# Nanobody substitutions against a DUF4440 protein

The target is a DUF4440 domain-containing protein from Burkholderiales: MNLNLNLNQAIEKLQTLCRQGDAAVLHREMFCADCSINGEGTPVITVGGDLLPMLTDMLKITPHLSIRSVRTVAINEGAAITWLEWTSPPAGGAGDQIAMRSLTAWRKEQDGWRIAADMYGFGPFAGN

The starting nanobody, numbered sequentially along its chain, is: QVQLVESGGGSVQAGGSLRLSCAASGNTSSIKIVGWFRQAPGKEREGVAALNTRYLATYYADSVKGRFTVSLDNAKNTVYLQMNSLKPEDTALYYCAAEGLNRFNLKPNVEQYDYWGQGTQVTVSA

A model of the two together, with the target as the first chain:
Amino acid sequence: MNLNLNLNQAIEKLQTLCRQGDAAVLHREMFCADCSINGEGTPVITVGGDLLPMLTDMLKITPHLSIRSVRTVAINEGAAITWLEWTSPPAGGAGDQIAMRSLTAWRKEQDGWRIAADMYGFGPFAGN
Amino acid sequence: QVQLVESGGGSVQAGGSLRLSCAASGNTSSIKIVGWFRQAPGKEREGVAALNTRYLATYYADSVKGRFTVSLDNAKNTVYLQMNSLKPEDTALYYCAAEGLNRFNLKPNVEQYDYWGQGTQVTVSA
């Protein structure tokens, strides 16, 4: 069993779809049908199709999103965790660079890796 | 703690303009979102506009979009609401409020705001 998983292609696809700005395509291609997400600013866990408004809101303010994995943890050949840093210049051109950090759980489905769960906060990881 | 003080309210004829100010003091670095709300007699308090103070994203209610503009002067710790093309329906007590947590959706929800000003009256006559 090879536990040295490489999620770089999945992360690249995620970044490309985020930059394309279509929340429905992003959701269909990169998120498990039962995906659950929570983040800073709400106590609510959002699930499945209810993610579409959340993704739409994110894409509006992050038009040039860059995503990098700070750490990848292989669980098994079909499951992994990534610590992701997401950055974008602001949509309006003024203000600070937007930064978010997340713990993202991935599941390998028949046609590729998709996000199964995510929790995020605002701000970068420390150490820069 | 954060204190918020509104100013700039008054009376104006329809079609006129006013600029409201929301001056913040205290632990102002903890403020992530500033919202403007209004309450007309006999109505519930409603969100009008909001601003994320760090990346300057904004929200406007449909009833004011294109007429109202929110902005920030960081040096003065003051958020402004520029109100143009005022209508009698804009008559209300206007409040600023502040929230210490970030979020993507800036649509104002009264329950999410931690700090509130006392309000400033805006009266628009026909």

Every structure and binding outcome here comes from computation, with no experimental measurement behind it.

## CDR3 and its CDR2 neighbours

What do R103→F and F104→L do in the nanobody's CDR3?

They give a predicted loss against the starting design. Originally, R103 rests against target G41, while F104 sits among the target's M58, I61, M100, Y120 and F122. The candidate cannot be placed reliably, so its contacts are unknown. Leucine may fit that hydrophobic patch less well, but either substitution could be responsible.

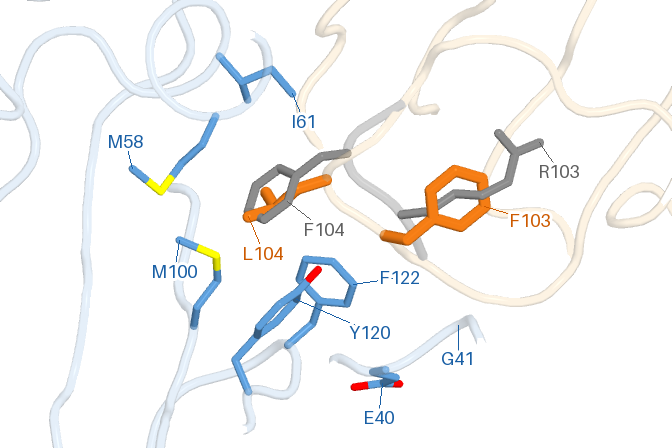
Binder F104→L and R103→F are shown with target G41, M58, I61, M100, Y120 and F122, with old side chains gray, new ones orange and target residues blue. The close-ups each come from a single predicted structure, whose polar contacts are dashed; only those that persist from model to model count as bonds in the text.

What if R103→F comes with Y55→E in CDR2?

This candidate is also a poorer predicted binder. The ring of Y55 lies against target I98 and F122, nonpolar neighbours that would probably compensate poorly for burying a charged glutamate. No dependable model of the new complex confirms this, and R103 changes too.

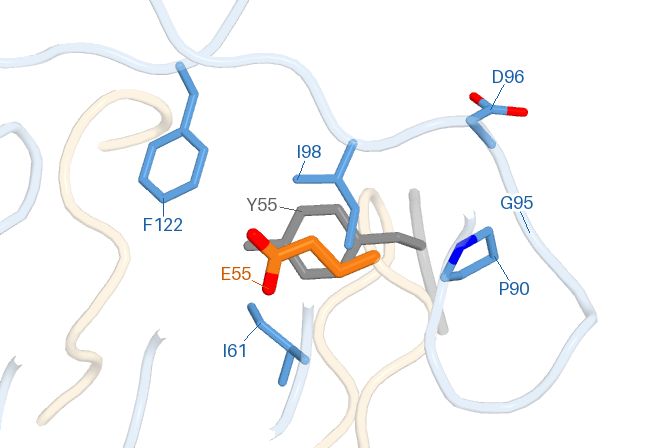
Binder Y55→E is laid onto the earlier design's pose, near target D96, I98 and F122.

How does the CDR3 pair F104→S and Q112→L fare?

It is expected to reduce affinity, and the binding geometry becomes uncertain. Serine is likely too small and polar to cover the patch under binder F104. Leucine's side chain, meanwhile, cannot form a hydrogen bond like the one from Q112 to the backbone of target G41.

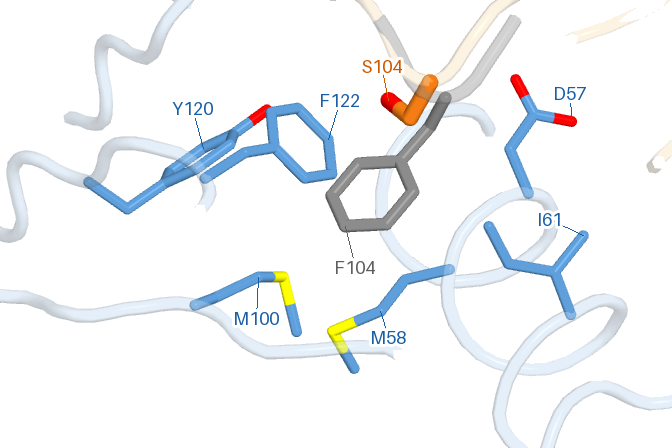
Binder F104→S is overlaid on the earlier pose, among target M58, I61, M100, Y120 and F122.

What follows from L101→N and N102→R, earlier in the same loop?

A predicted loss follows. L101 only grazes target E40, whereas N102 lies against target F122. A long, charged arginine may be hard to accommodate beside that ring, although the candidate yields no trustworthy arrangement to inspect.

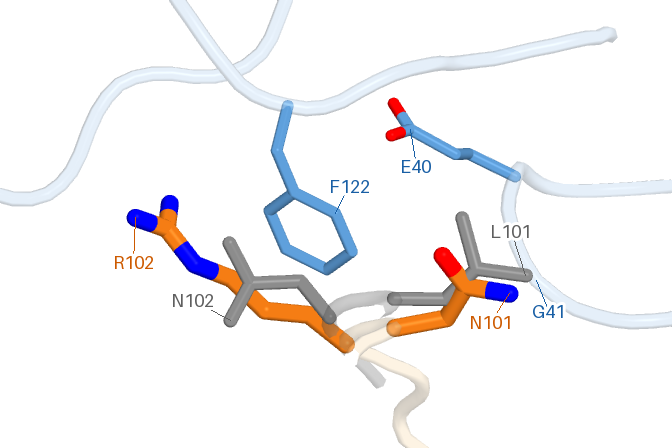
Binder N102→R and L101→N appear beside target E40, G41 and F122.

How do two new charges, L56→K in CDR2 and N102→E in CDR3, affect the design?

They make it a poorer predicted binder, so the starting design remains the running best. L56 touches target A94 and G95, and N102 touches target F122. None of these partners offers an opposite charge, which may matter, but the model does not settle where the new side chains go.

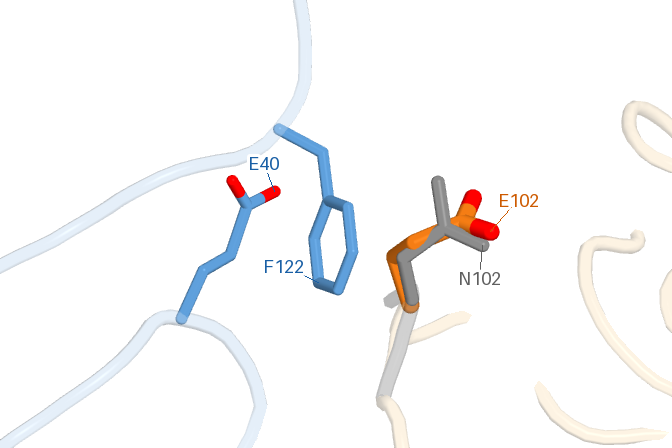
Binder N102→E is drawn with target E40 and F122.

What comes of L101→T together with F104→I in CDR3?

The pair brings a predicted gain and is carried forward as the running best. T101 brushes target G41 instead of E40. I104 keeps the target's I61, M100, Y120 and F122 as partners, though not M58 in this model, and binder Q112 gains contact with target P43. The patch apparently does not require an aromatic ring. A compact, branched side chain may let the loop settle differently, but neither substitution can be credited alone.

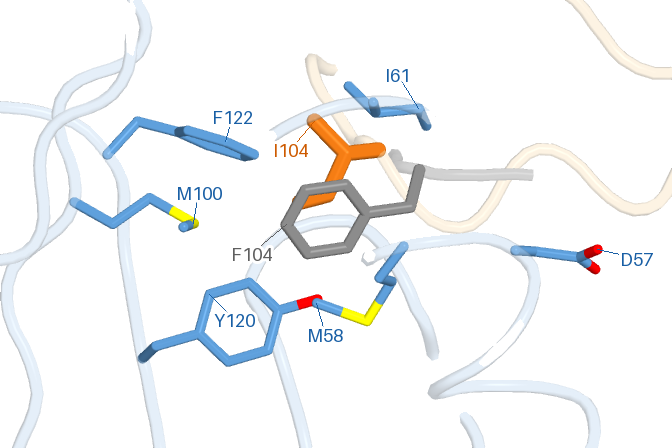
Binder F104→I is shown among target M58, I61, M100, Y120 and F122.

## CDR2, the target's D96 loop and nearby CDR3 contacts

What happens with threonine in both loops, R54→T and N102→T?

The result is a large predicted loss against the new running best, with no clear binding mode. R54 holds target D96 through packing, a salt bridge and a hydrogen bond between backbones. Threonine could in principle keep the backbone bond, but not the charge pairing. Replacing N102 may also disturb the fit against target F122.

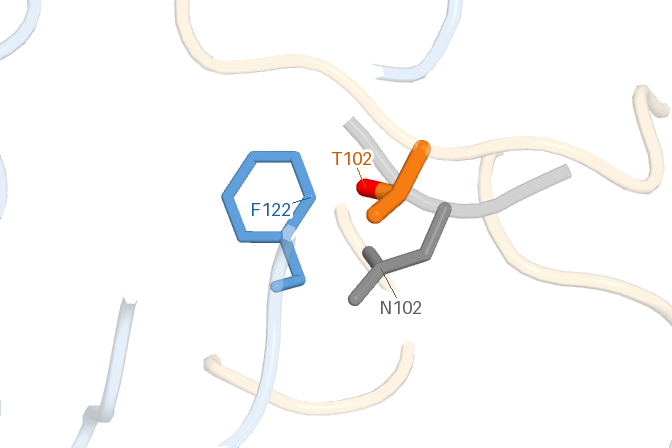
Binder N102→T appears next to target F122.

How does the interface take the aromatic substitutions L56→F and N102→W?

They are expected to reduce affinity sharply. L56 meets target A94 and G95, where the surface is largely backbone, and N102 already adjoins target F122. There may be too little room for rigid, bulky rings, though the candidate's placement is too uncertain to show a clash.

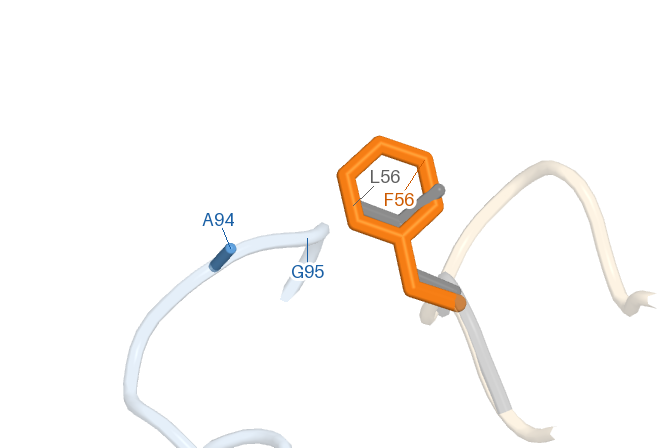
Binder L56→F is laid onto the earlier pose beside target A94 and G95.

What about the CDR2 neighbours L56→Q and A57→V?

This candidate is a better predicted binder, and both substitutions join the running best. Q56 preserves the contact with target A94 and G95. V57 keeps alanine's contact with target I61 and also reaches P90, while binder K107 gains a salt bridge to target D57. Valine plausibly fills a small nonpolar gap, and glutamine may suit the backbone-rich loop, but their contributions are not separated.

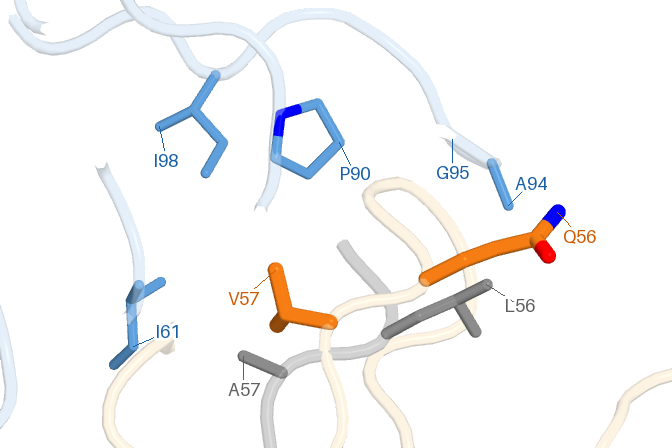
Binder L56→Q and A57→V are drawn with target I61, P90, A94 and G95.

Where do V57→N in CDR2 and K107→F in CDR3 lead?

They lead to a large predicted loss. N57 still touches target I61 but gives up P90, and F107 has no lasting target contact where lysine paired with target D57. The contacts just gained both disappear, suggesting that at least one of them matters.

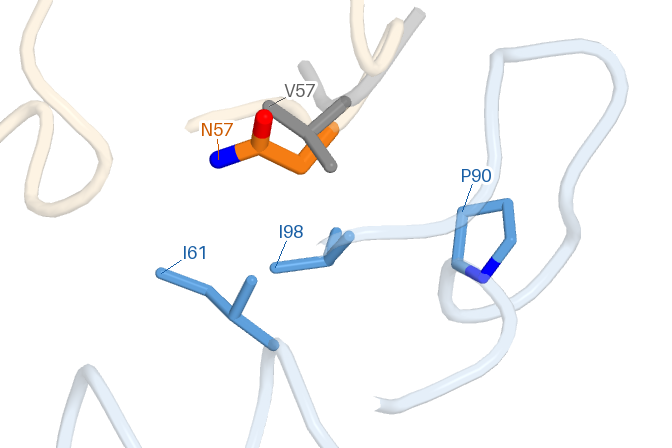
Binder V57→N is shown near target I61, P90 and I98.

What is the effect of the acidic pair R54→E and N105→D?

Predicted affinity falls steeply, and no reliable complex emerges. Glutamate puts a negative charge where R54 paired with target D96, so attraction probably becomes repulsion. In the running best, N105 only skims the target's D57, M58 and I61, and an aspartate there could likewise be repelled by D57.

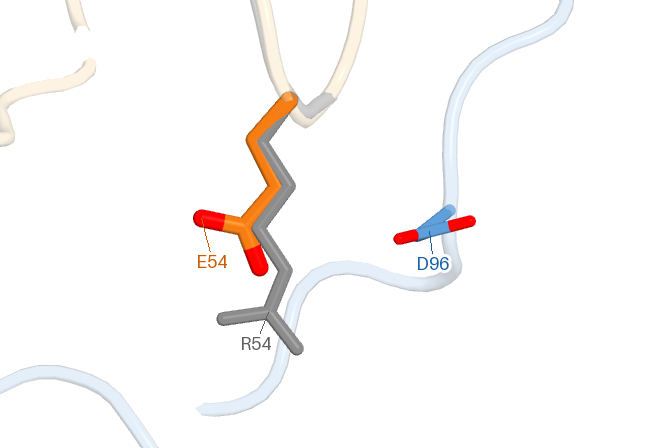
Binder R54→E appears with target D96.

How do Y55→H in CDR2 and I104→P in CDR3 compare with the running best?

They make a far poorer predicted binder, whose position on the target is unresolved. By now Y55 spans target D96, Q97, I98 and F122, and I104 meets target M58, I61 and F122. Histidine offers a smaller, more polar ring, while proline constrains the backbone. Either could undermine the packing around the target's F122.

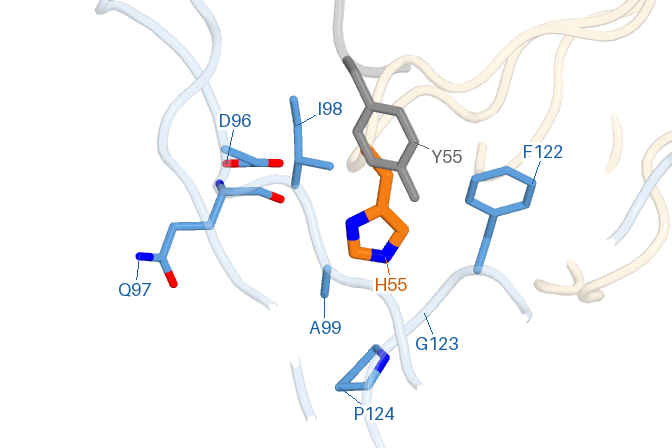
Binder Y55→H is drawn with target D96, Q97, I98 and F122.

## CDR3 along the target's G41 loop and helix

What do the conservative substitutions R103→K and Q112→N change?

Together they are expected to reduce affinity. K103 rests on target G41 as arginine did, and binder T101 gains packing there. N112, however, loses glutamine's hydrogen bond to the G41 backbone and finds no stable replacement. Being one carbon shorter, it probably cannot reach, although a cost from lysine is not excluded.

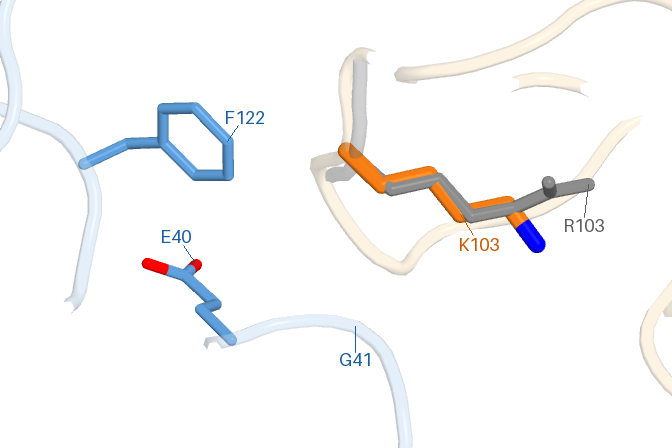
Binder R103→K is shown beside target E40, G41 and F122.

What happens when two CDR3 asparagines become hydrophobic, N105→L and N109→I?

The pair is expected to enhance affinity and enters the running best. L105 lies against M54, D57 and M58 on the target's helix, which asparagine only brushed. I109 reaches target P43 from a position that had no consistent contact. Binder T101 also settles against target G41, while the salt bridge from binder K107 to target D57 is lost. The added nonpolar packing seems to outweigh that bridge.

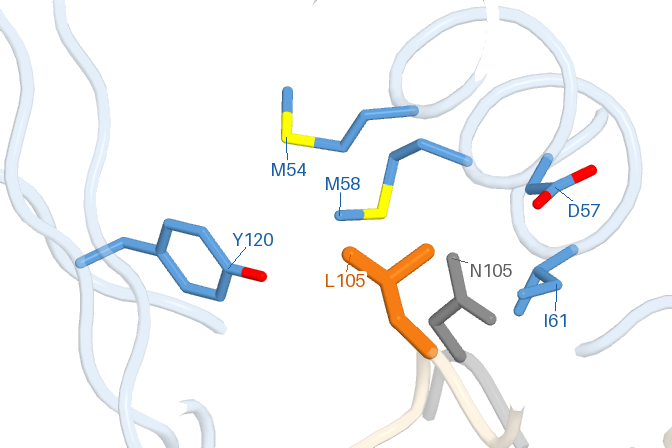
Binder N105→L appears with target M54, D57, M58 and I61.

How does the loop respond to R103→T and L105→F?

The outcome is a large predicted loss. T103 meets target F122 instead of G41, and F105 leaves target M54 and D57 to lie against M58, I61, Y120 and F122. Binder Y55 and N102 both lose target F122, binder V57 loses target P90, and binder K65 comes near the like charge of target K60. The new residues appear to displace established contacts across both loops.

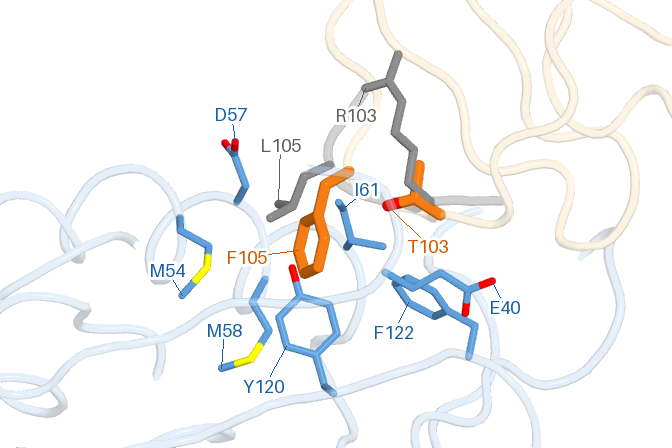
Binder L105→F and R103→T are drawn with target M54, D57, M58, I61, Y120 and F122.

## Contacts across both nanobody loops

What results from R54→Y in CDR2 with I109→L in CDR3?

The candidate is a much poorer predicted binder and has no convincing docked arrangement. Tyrosine is large but uncharged, so it cannot reproduce the salt bridge to target D96. That fits the other replacements of R54, although leucine might also meet target P43 less well than I109 does.

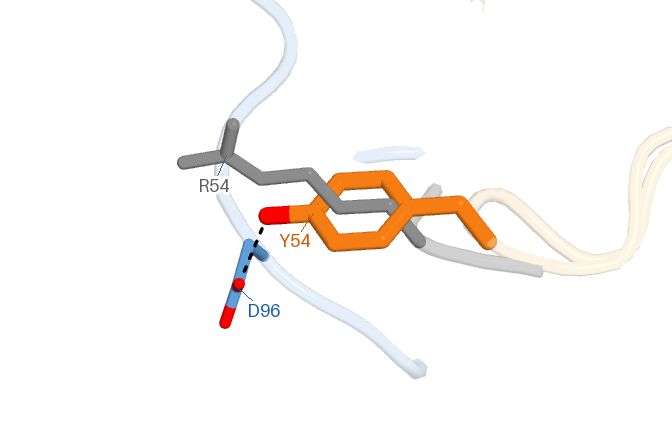
Binder R54→Y is shown next to target D96.

And Y55→I in CDR2 with T101→D in CDR3?

These are expected to reduce affinity greatly. Isoleucine is hydrophobic but lacks the broad ring that Y55 lays across target D96, Q97, I98 and F122. T101 touches target G41, so aspartate could bring its charge close to the target's E40. Both explanations are tentative, since the new contacts cannot be modelled with confidence.

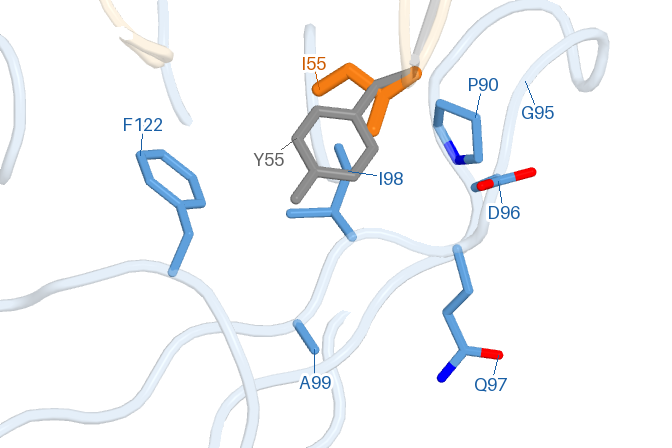
Binder Y55→I is overlaid on the earlier pose, with target D96, Q97, I98 and F122.

What do R103→D and I104→L do to CDR3?

They cause a large predicted loss and leave the binding mode undefined. Aspartate reverses the charge beside target G41, near the acidic E40. Leucine branches differently from isoleucine and may fit target M58, I61 and F122 less well. Both candidates with L104 also replace R103, however, so leucine's own effect is unknown.

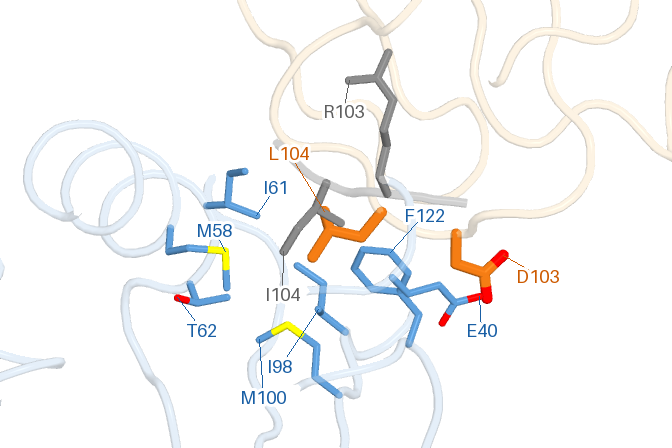
Binder I104→L and R103→D appear with target E40, M58, I61 and F122.

## The whole interface

The overall best carries L56→Q, A57→V, L101→T, F104→I, N105→L and N109→I. It is a far better predicted binder than the starting nanobody, and its interface is modelled with confidence.

Its sequence is: QVQLVESGGGSVQAGGSLRLSCAASGNTSSIKIVGWFRQAPGKEREGVAALNTRYQVTYYADSVKGRFTVSLDNAKNTVYLQMNSLKPEDTALYYCAAEGTNRILLKPIVEQYDYWGQGTQVTVSA

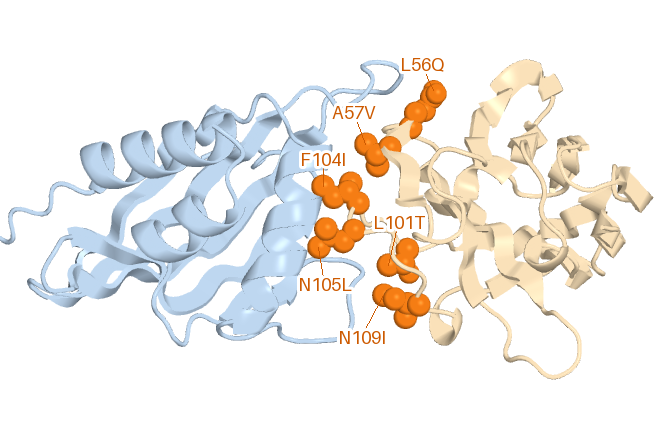
The whole final complex shows the target in pale blue and the binder in pale orange, with side chains that differ from the start as orange spheres.

What does this target want from a binder?

The predictions favor medium-sized aliphatic side chains on its nonpolar surfaces: binder I104 against target M58, I61 and F122, L105 along the target's helix, V57 against target I61 and P90, and I109 on target P43. They also favor keeping the broad ring of binder Y55 across target I98 and F122.

Around that packing, the favored binder keeps a positive R54 for target D96 and a Q112 long enough to hydrogen bond to the backbone of target G41. Its T101 and R103 rest on the same glycine, its small, neutral N102 adjoins target F122, and its Q56 follows target A94 and G95.

The predictions disfavor acidic residues near the target's E40, D57 and D96, added bulky rings at binder positions 56, 102 and 105, and serine or proline at 104. Because every substitution comes with a partner, these preferences are inferred from pairs and remain uncertain for any single position.